User: The target is a DUF768 domain-containing protein from Bradyrhizobium, possibly a single domain of it, and the binder is an antibody Fv.

Target sequence: MSTKVREFIDFWIENSIHAFDRIGAGGASQDVAELARRCIQMARDQGISERAINAEIGNLAEYIARELAAANKAETTRRQHEKGGRSEG

Starting design: VH: EVQLVQSGAEVKKPGASVKVSCKASGYNFKLVIMHWVRQAPGQGLEWIGGIIVGFGTAYYRRKFQGRVTMTADTSTSTVYMELSSLRSEDTAVYYCARNGDGKRGNGQAFAYWGQGTLVTVSS VL: DVQVTQSPSSLSASVGDRVTITCRSSQSLLDSTGYTYLSWYLHKPGKAPQLLIRDVLNRESGVPDRFSGSGSGTDFTLTISSLQPEDFATYYCLQSSFGTATFGQGTKVEIK

Computed backbone of the complex, before any changes:
């Protein structure tokens, strides 16, 4: 497994995946297909092929969808705890 | 704690080059984009370009294409900006700035800034 | 190239005033992924710029509640609900992405 490919994926996910409350479309989730296309294009600029990405993580769109869902779920949970915490304080 | 510490002030003559450094403290040096921004006297902030630190890929504003080079040294956690063929209008304070945490919103915002480096170009 | 224009270029205000600064882009900043990359900064002479608002709406940690952002598409606003002595500065909006960024020309907020 290429360390450079994993480092790229970690970089790209860290900087490109946003929870739904962080988009300007009033809470709409990001478009997974567009995210995948941008990821592949940026990887190509770094000399990393789509084949190398798929070898490291499997299907890129499915990987992005899981990361986006996790980010959205974490934000939903944070709001629930924030609301409960305010009622105590 | 993220800190960006820049090299000291420079005085240069027209036609020379200047190389400004920006040393980062942090565990995620390879996972960031480092930007360079300048402010000339009486002017606003002007983006010069940015570098994906872990890969060395740089993007420059068209105005600076051909005169600017950005590099990174991951072993010293330092980013460099070199501006060549200096003119008096290149007199400015030059800042490095780092992007923020993308998972908490716009990772393209400039969340962390160096202290600035004055470059004076005079005959 | 995306151009961003701030309005006004400068203003005079007193402590306690409500201040509104606008940023207008030449193109919609709604990203094809559905995200809007617009942020606001405060800059004082001799200091580094400070991020105030990211993603149009989101106040950075430690930024007072009197600062708020709004807008969509091409039109964006920074509001200071009750101006304080430390708020006299120049304010910038920024449109950004991985490979490009454009600052507005700035709005200088001066004491009346």
């Amino acid at each position: 497994m290429s360390t450079k490919v994993r480092e790229f994926i970690d970089f790209w996910i860290e900087n490109s995946i946003h929870a739904f409350d962080r988009i300007g479309a009033g809470g709409a989730s990001q478009d997974v297909a567009e995210l995948a296309r941008r990821c592949i294009q940026m990887a190509r600029d770094q000399g990393i092929s789509e084949r190398a990405i798929n070898a490291e993580i499997g299907n890129l769109a499915e990987y992005i969808a899981r990361e986006l869902a996790a980010a959205n779920k974490a934000e939903t949970t944070r709001r629930q705890h924030e609301k409960g915490g305010r009622s105590e304080g | 704690e993220v800190q960006l510490v820049q090299s000291g002030a420079e005085v240069k003559k027209p036609g020379a080059s200047v190389k400004v450094s920006c040393k980062a403290s942090g565990y995620n040096f390879k996972l960031v984009i480092m930007h360079w921004v300048r402010q000339a006297p009486g002017q606003g902030l002007e983006w010069i370009g940015g570098i994906i630190v872990g890969f060395g890929t740089a993007y420059y504003r068209r105005k600076f294409q051909g005169r600017v080079t950005m590099t990174a040294d991951t072993s010293t956690s330092t980013v460099y900006m070199e501006l060549s063929s200096l003119r008096s209008e290149d007199t400015a304070v030059y800042y490095c700035a780092r992007n923020g945490d993308g998972k908490r919103g716009n990772g393209q915002a400039f969340a962390y800034w160096g202290q600035g480096t004055l470059v004076t170009v005079s005959s | 190239d995306v151009q961003v224009t701030q309005s006004p270029s400068s203003l005079s205000a007193s402590v306690g005033d409500r201040v509104t600064i606008t940023c207008r882009s030449s193109q919609s900043l709604l990203d094809s992924t559905g995200y809007t990359y617009l942020s606001w900064y405060l800059h004082k002479p001799g200091k580094a710029p400070q991020l105030l608002i990211r993603d149009v709406l989101n106040r950075e940690s430690g930024v007072p509640d009197r600062f708020s952002g709004s807008g969509s598409g091409t039109d964006f606003t920074l509001t200071i609900s009750s101006l304080q002595p430390e708020d006299f500065a120049t304010y910038y909006c920024l449109q950004s992405s991985f490979g490009t960024a454009t600052f507005g020309q700035g709005t200088k907020v001066e004491i009346k």

Where does the antibody sit?

Advisor: On a mostly helical site that includes F11, E14 and N15, a loop around H18, the stretch from E34 to Q46, and E67. The structures are computed rather than measured, so every effect on binding is a prediction too.

H: and L: mark the heavy and light chains, each numbered sequentially, and residues without a prefix belong to the target. Each candidate is built on and compared with the working design, the best so far.

User: L:L30 in CDR-L1 only grazes A25. What is the expected binding outcome of L:L30I?

Advisor: Likely comparable to the starting design, which stays in place. Isoleucine grazes A25 too, so rearranging this hydrophobic side chain seems to matter little.

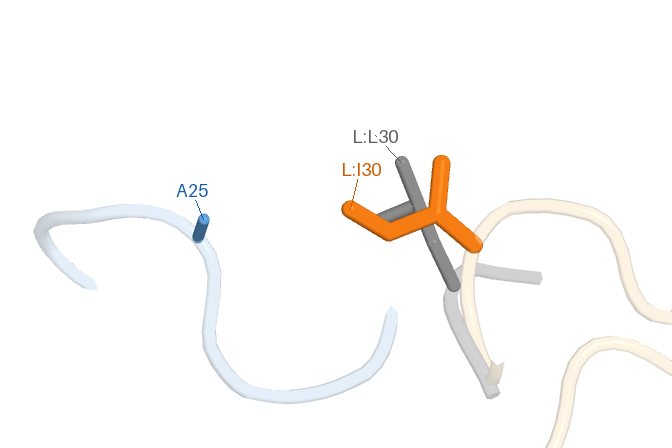
L:L30I beside A25, with the old binder laid onto the new pose, the old side chain gray, the new one orange and the target blue. Only one of the repeated predictions is pictured each time, with dashes for its possible hydrogen bonds; the discussion ignores those that don't recur across predictions.

User: H:G107 in CDR-H3 lightly contacts N15 and H18. Judge H:G107L: does predicted binding drop?

Advisor: Yes, it drops, and glycine stays. The candidate cannot be placed reliably, so contacts offer no explanation. Leucine may be too bulky for this part of the loop.

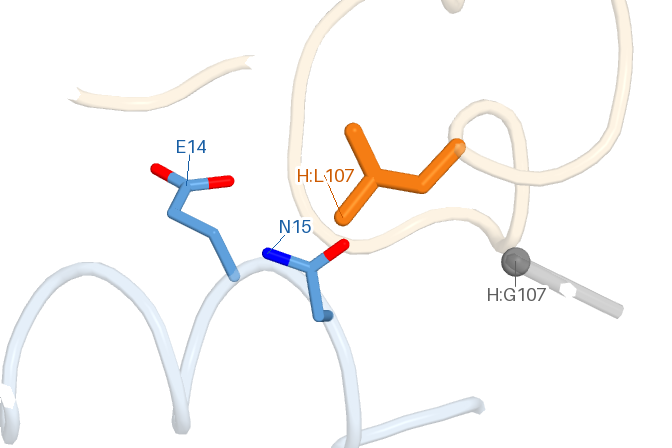
H:G107L with target residues E14 and N15.

User: H:V32 in CDR-H1 just brushes F11. Is H:V32K likely to strengthen binding?

Advisor: Yes, likely by a large margin. Lysine lies against E14, forms a salt bridge with it and hydrogen-bonds to N15. Its length and charged tip apparently reach polar partners that valine cannot. H:V32K enters the working design.

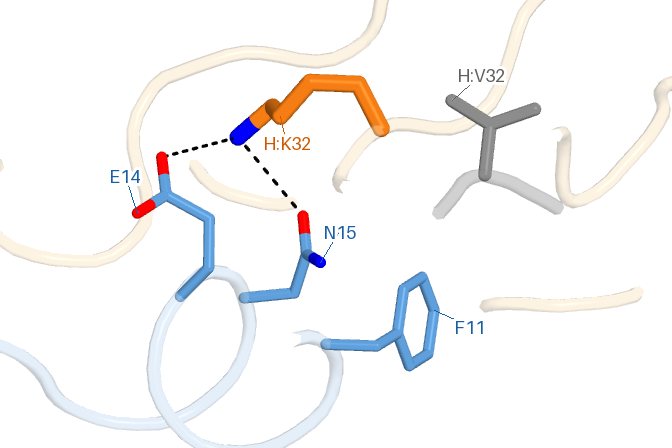
H:V32K with target residues F11, E14 and N15.

User: H:K103 in CDR-H3 makes backbone hydrogen bonds with I17 and A19, forms a salt bridge with E67 and rests on A71. L:L30 has no stable contact, and L:F98 in CDR-L3 lies against F11 and N15. Is H:K103M/L:L30F/L:F98V expected to increase affinity?

Advisor: No; a decrease is expected, so none is kept. The pose shifts, H:M103 only skims E75, L:V98 only skims M42, and L:F30 finds no lasting partner. Losing the salt bridge and aromatic packing could both hurt, but the mutations' effects cannot be separated.

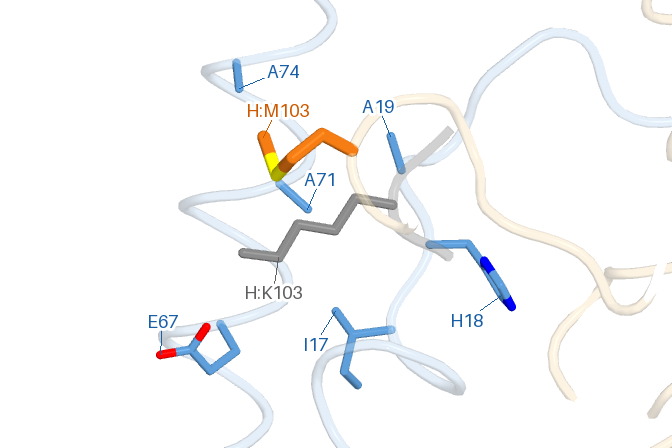
H:K103M with target residues I17, H18, A19, E67, A71 and A74.

User: L:L57 in CDR-L2 rests against G24. Does L:L57S leave modelled binding better or worse?

Advisor: Neither; predicted binding is about equal, and leucine stays. Serine makes marginal contact with R22, and H:K103 loses its packing against A71. Neither lost contact appears essential.

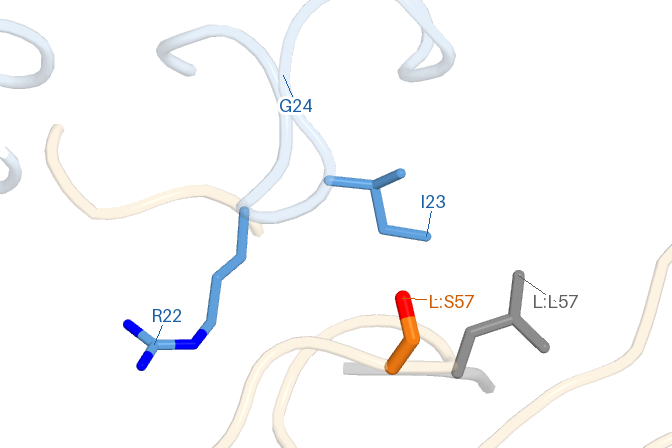
L:L57S with target residues R22, I23 and G24.

User: H:G54 in CDR-H2 scarcely reaches E7. Report the expected binding outcome of H:G54L.

Advisor: Likely improved relative to the working design. Leucine packs against E7 and F11, probably extending the hydrophobic cover that H:L31, H:I33 and H:I52 give the F11 ring. The mutation is carried forward with H:V32K.

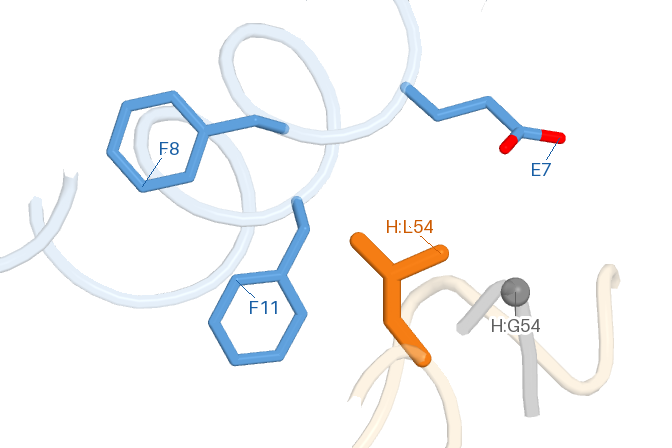
H:G54L with target residues E7, F8 and F11.

User: L:D31 in CDR-L1 forms a salt bridge with R38. Does predicted binding fall with L:D31Y?

Advisor: Yes, it falls. Tyrosine makes no stable contact, and nearby L:T33 loses both its packing against Q30 and its backbone hydrogen bond with the target's D31. Aspartate probably complements the arginine's charge while helping to position the loop, and it stays.

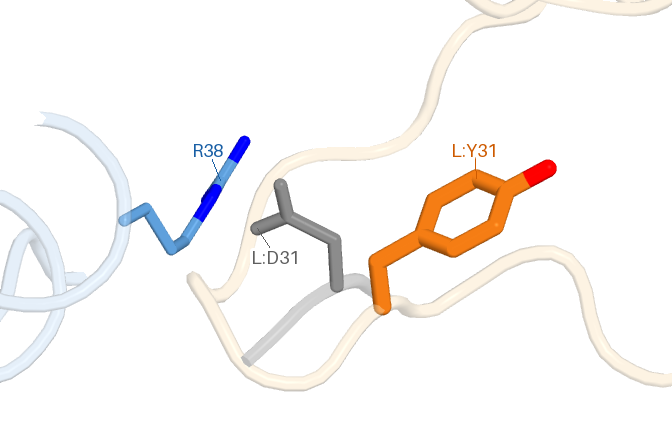
L:D31Y with target residue R38.

User: In CDR-H3, the backbone of H:G102 hydrogen-bonds to H18 and A19, and that of H:G107 to H18. H:R104 lies against the similarly charged R78. Is H:G102S/H:R104P/H:G107P likely to strengthen binding?

Advisor: Yes, that is the prediction, and all three join the working design. H:S102 packs against E14 and hydrogen-bonds to the I17 backbone. H:P104 rests on A74, E75 and R78, and H:P107 on N15 and H18. Elsewhere, H:N106 gains packing against H18, H:D101 no longer sits near the like charge of E14, and H:K32 trades its packing and salt bridge with E14 for a hydrogen bond to that residue's backbone.

Less charge repulsion and a loop stiffened by proline are plausible reasons, though no single mutation can take the credit.

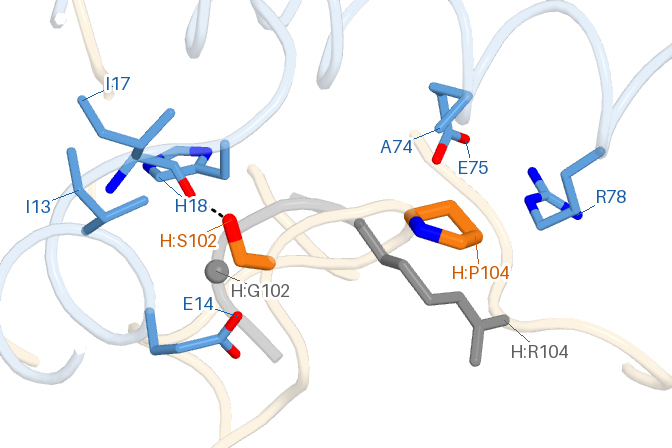
H:G102S/H:R104P with target residues I13, E14, I17, H18, A74, E75 and R78.

User: L:F98 now sits against M42. Is L:F98L expected to increase affinity?

Advisor: No; little change is expected, and phenylalanine stays. Leucine only grazes M42, which suggests that close aromatic packing here is dispensable in this design.

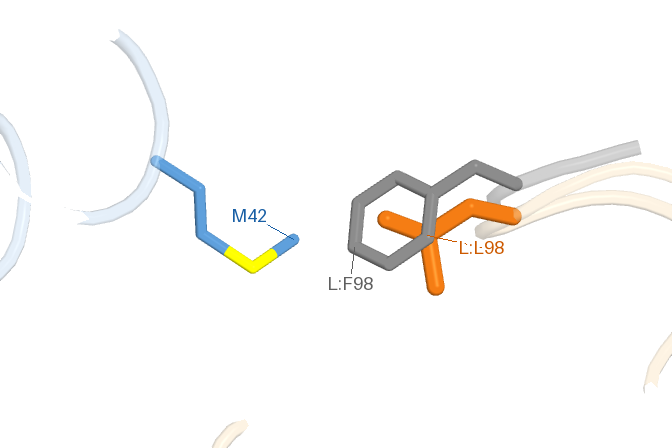
L:F98L with target residue M42.

User: L:N58 in CDR-L2 hydrogen-bonds to R79. Tell me whether L:N58H makes predicted binding better or worse.

Advisor: Neither; it looks about equal. Histidine keeps the bond to R79, and L:S61 gains one to E82 without evident benefit. Either polar side chain seems to serve, and the working design keeps asparagine.

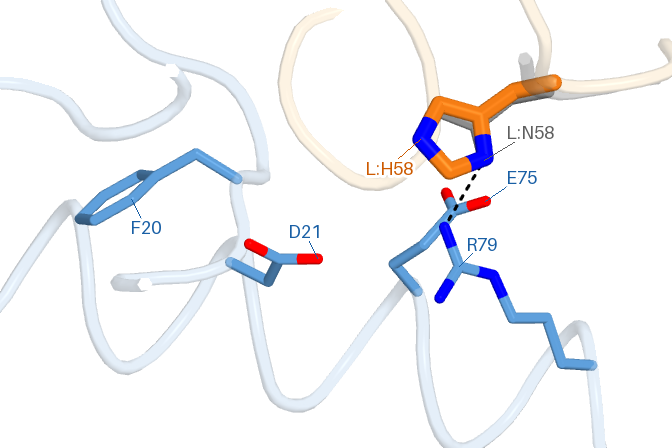
L:N58H with target residues F20, D21, E75 and R79.

User: L:S32 in CDR-L1 hydrogen-bonds to E34 and R38 and packs against E34. How is L:S32E expected to bind?

Advisor: Likely on a par with the working design. Glutamate retains the packing and forms a salt bridge with R38, but puts negative charge beside E34. Attraction and repulsion may roughly cancel. Serine stays.

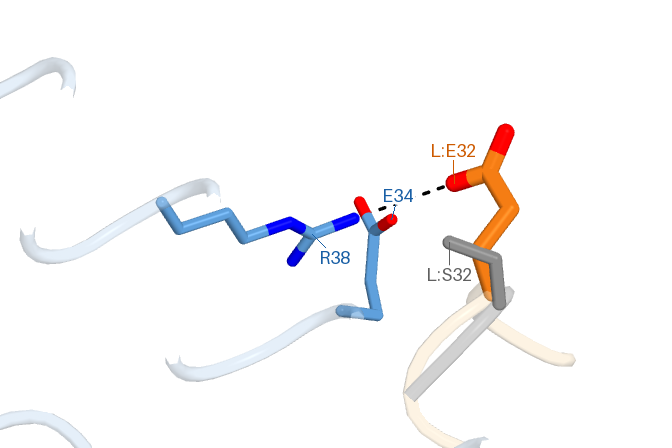
L:S32E with target residues E34 and R38.

User: H:Q108 in CDR-H3 has only a glancing contact with N15. Judge H:Q108Y: does modelled binding drop?

Advisor: Yes, it drops sharply, so glutamine stays. Tyrosine has no lasting target contact, and the pose shifts. H:I33 loses its packing against N15 and H:S102 against E14, while H:P104 gains packing against H18. H:K32 switches from the E14 backbone back to the salt bridge. The ring may disturb how CDR-H3 sits within the antibody, which would explain such a large effect from a residue that hardly meets the target.

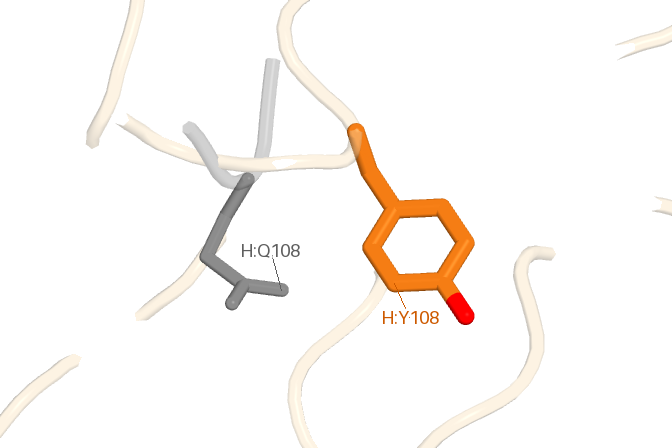
H:Q108Y with the old binder laid onto the new pose and no target residue near enough to draw.

User: H:K32 hydrogen-bonds to the E14 backbone. Is H:K32R likely to strengthen binding?

Advisor: No, it is predicted to weaken it, and lysine stays. Arginine packs against E14 and forms a salt bridge with it, but H:S102 loses its bond to the I17 backbone. Since both valine and arginine fare worse than lysine, the position seems to need reach and charge in a slim side chain.

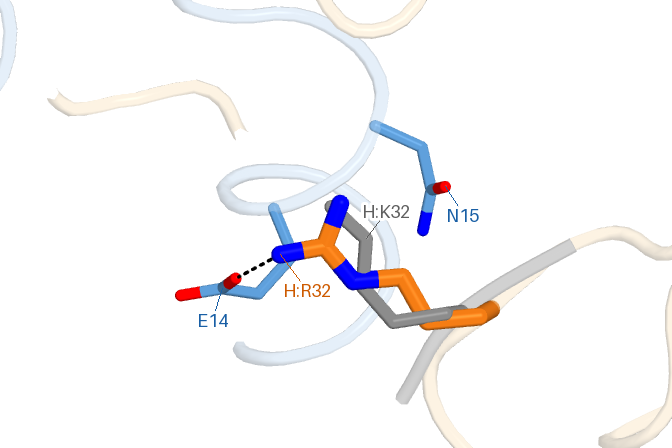
H:K32R with target residues E14 and N15.

User: L:L57 now just brushes D21. Is L:L57E expected to raise affinity?

Advisor: No; no real change is expected, so leucine remains. Glutamate also just brushes D21. Together with the serine result, this suggests a tolerant position at the rim of the interface.

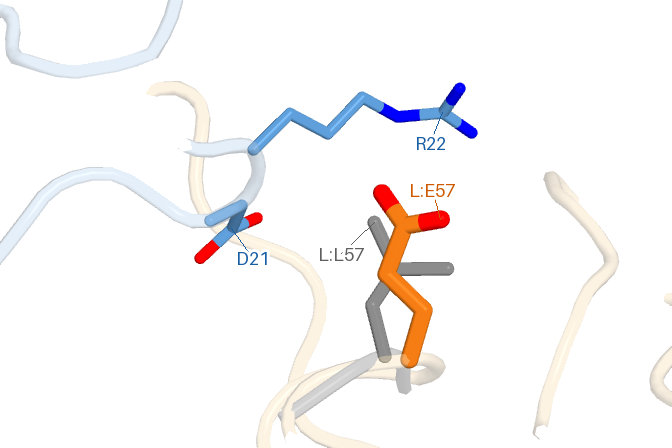
L:L57E with target residues D21 and R22.

User: H:N106 in CDR-H3 lies against H18. Is computed binding better or worse with H:N106S?

Advisor: Neither; it comes out about level, and asparagine stays. Serine hardly reaches H18 and L:F98 loses its packing against M42, but L:D55 gains a hydrogen bond to H18, which may compensate.

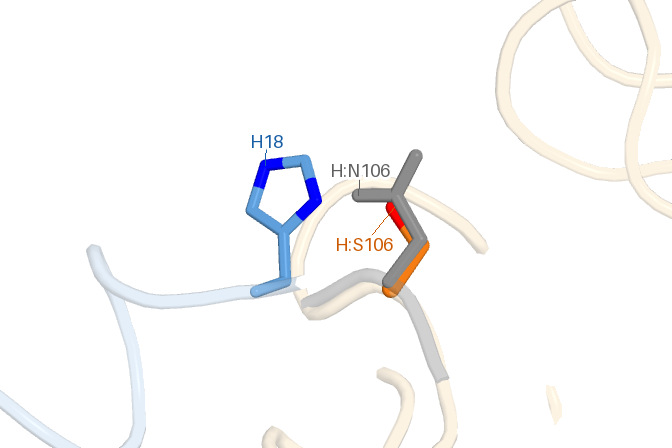
H:N106S with target residue H18.

User: H:P107 rests on N15 and H18. Report the expected binding outcome of H:P107F.

Advisor: Likely impaired, so proline is retained. Phenylalanine packs against N15 and S16, giving up H18. H:S102 loses its bond to the I17 backbone, and H:K32 leaves the E14 backbone for a salt bridge with E14 and a hydrogen bond to N15. As leucine also fares poorly here, the loop probably needs a compact residue.

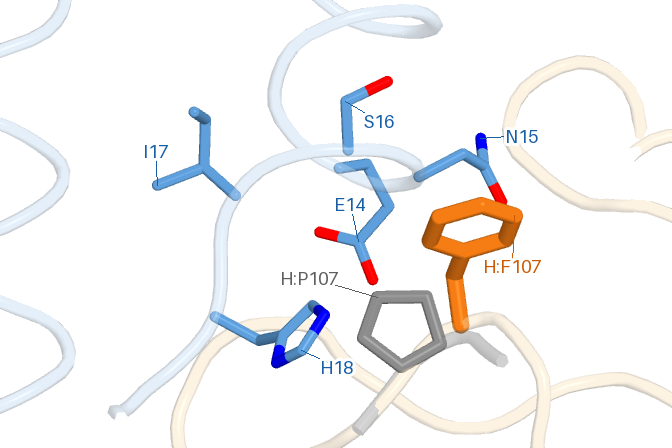
H:P107F with target residues E14, N15, S16, I17 and H18.

User: L:Y37 in CDR-L1 now only skims H18. Does predicted binding drop with L:Y37W?

Advisor: No, it holds steady. Tryptophan has no stable target contact, and L:F98 loses its packing against M42. Both lost contacts appear to contribute little, and tyrosine stays.

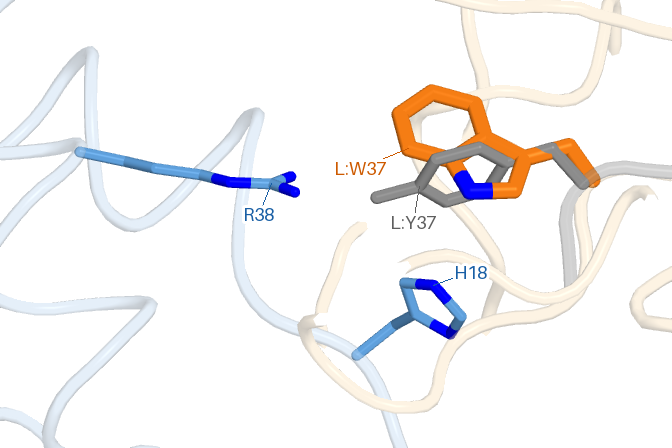
L:Y37W with target residues H18 and R38.

User: Which design comes out best overall?

Advisor: The one carrying H:V32K/H:G54L/H:G102S/H:R104P/H:G107P. It is predicted to bind far better than the start, and its interface is modelled with confidence.

Final design: VH: EVQLVQSGAEVKKPGASVKVSCKASGYNFKLKIMHWVRQAPGQGLEWIGGIIVLFGTAYYRRKFQGRVTMTADTSTSTVYMELSSLRSEDTAVYYCARNGDSKPGNPQAFAYWGQGTLVTVSS VL: DVQVTQSPSSLSASVGDRVTITCRSSQSLLDSTGYTYLSWYLHKPGKAPQLLIRDVLNRESGVPDRFSGSGSGTDFTLTISSLQPEDFATYYCLQSSFGTATFGQGTKVEIK

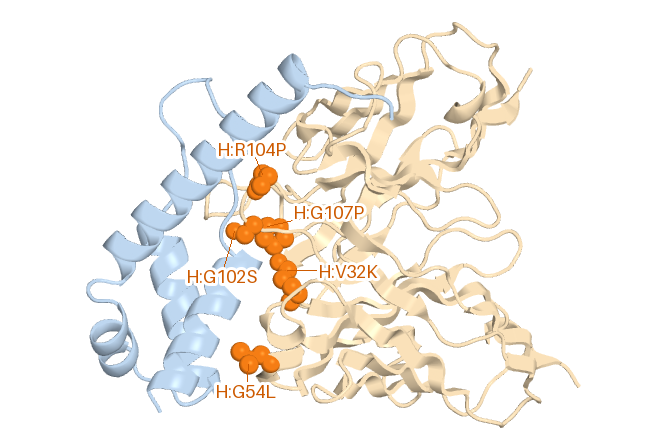
The whole final complex, with the target pale blue, the binder pale orange and side chains that differ from the start as orange spheres.

User: What does this target want from a binder?

Advisor: The predictions favor hydrophobic cover over F11, supplied by H:L31, H:I33, H:I52, H:L54 and H:F55. Beside that patch they favor polar partners, with lysine at H:32 reaching E14 and H:N99 bonding to N15. In CDR-H3 they favor H:S102, H:P104 and H:P107 as a set, fitting against the stretch from E14 to H18 and the helix from A74 to R78.

Opposite charges meet at the edges. An acidic L:D31 is favored against R38, while H:K103 pairs with E67 and H:K30 with E7, though neither lysine is tested alone. The substitutions tried singly at L:30, L:32, L:37, L:57, L:58, L:98 and H:106 make little predicted difference.

The predictions argue against bulky side chains at H:107, valine or arginine at H:32, tyrosine at L:31 and especially tyrosine at H:108. They also caution against judging by salt bridges alone: several candidates regain one with E14 yet are expected to bind worse, and each gives up hydrogen bonding to the target's backbone.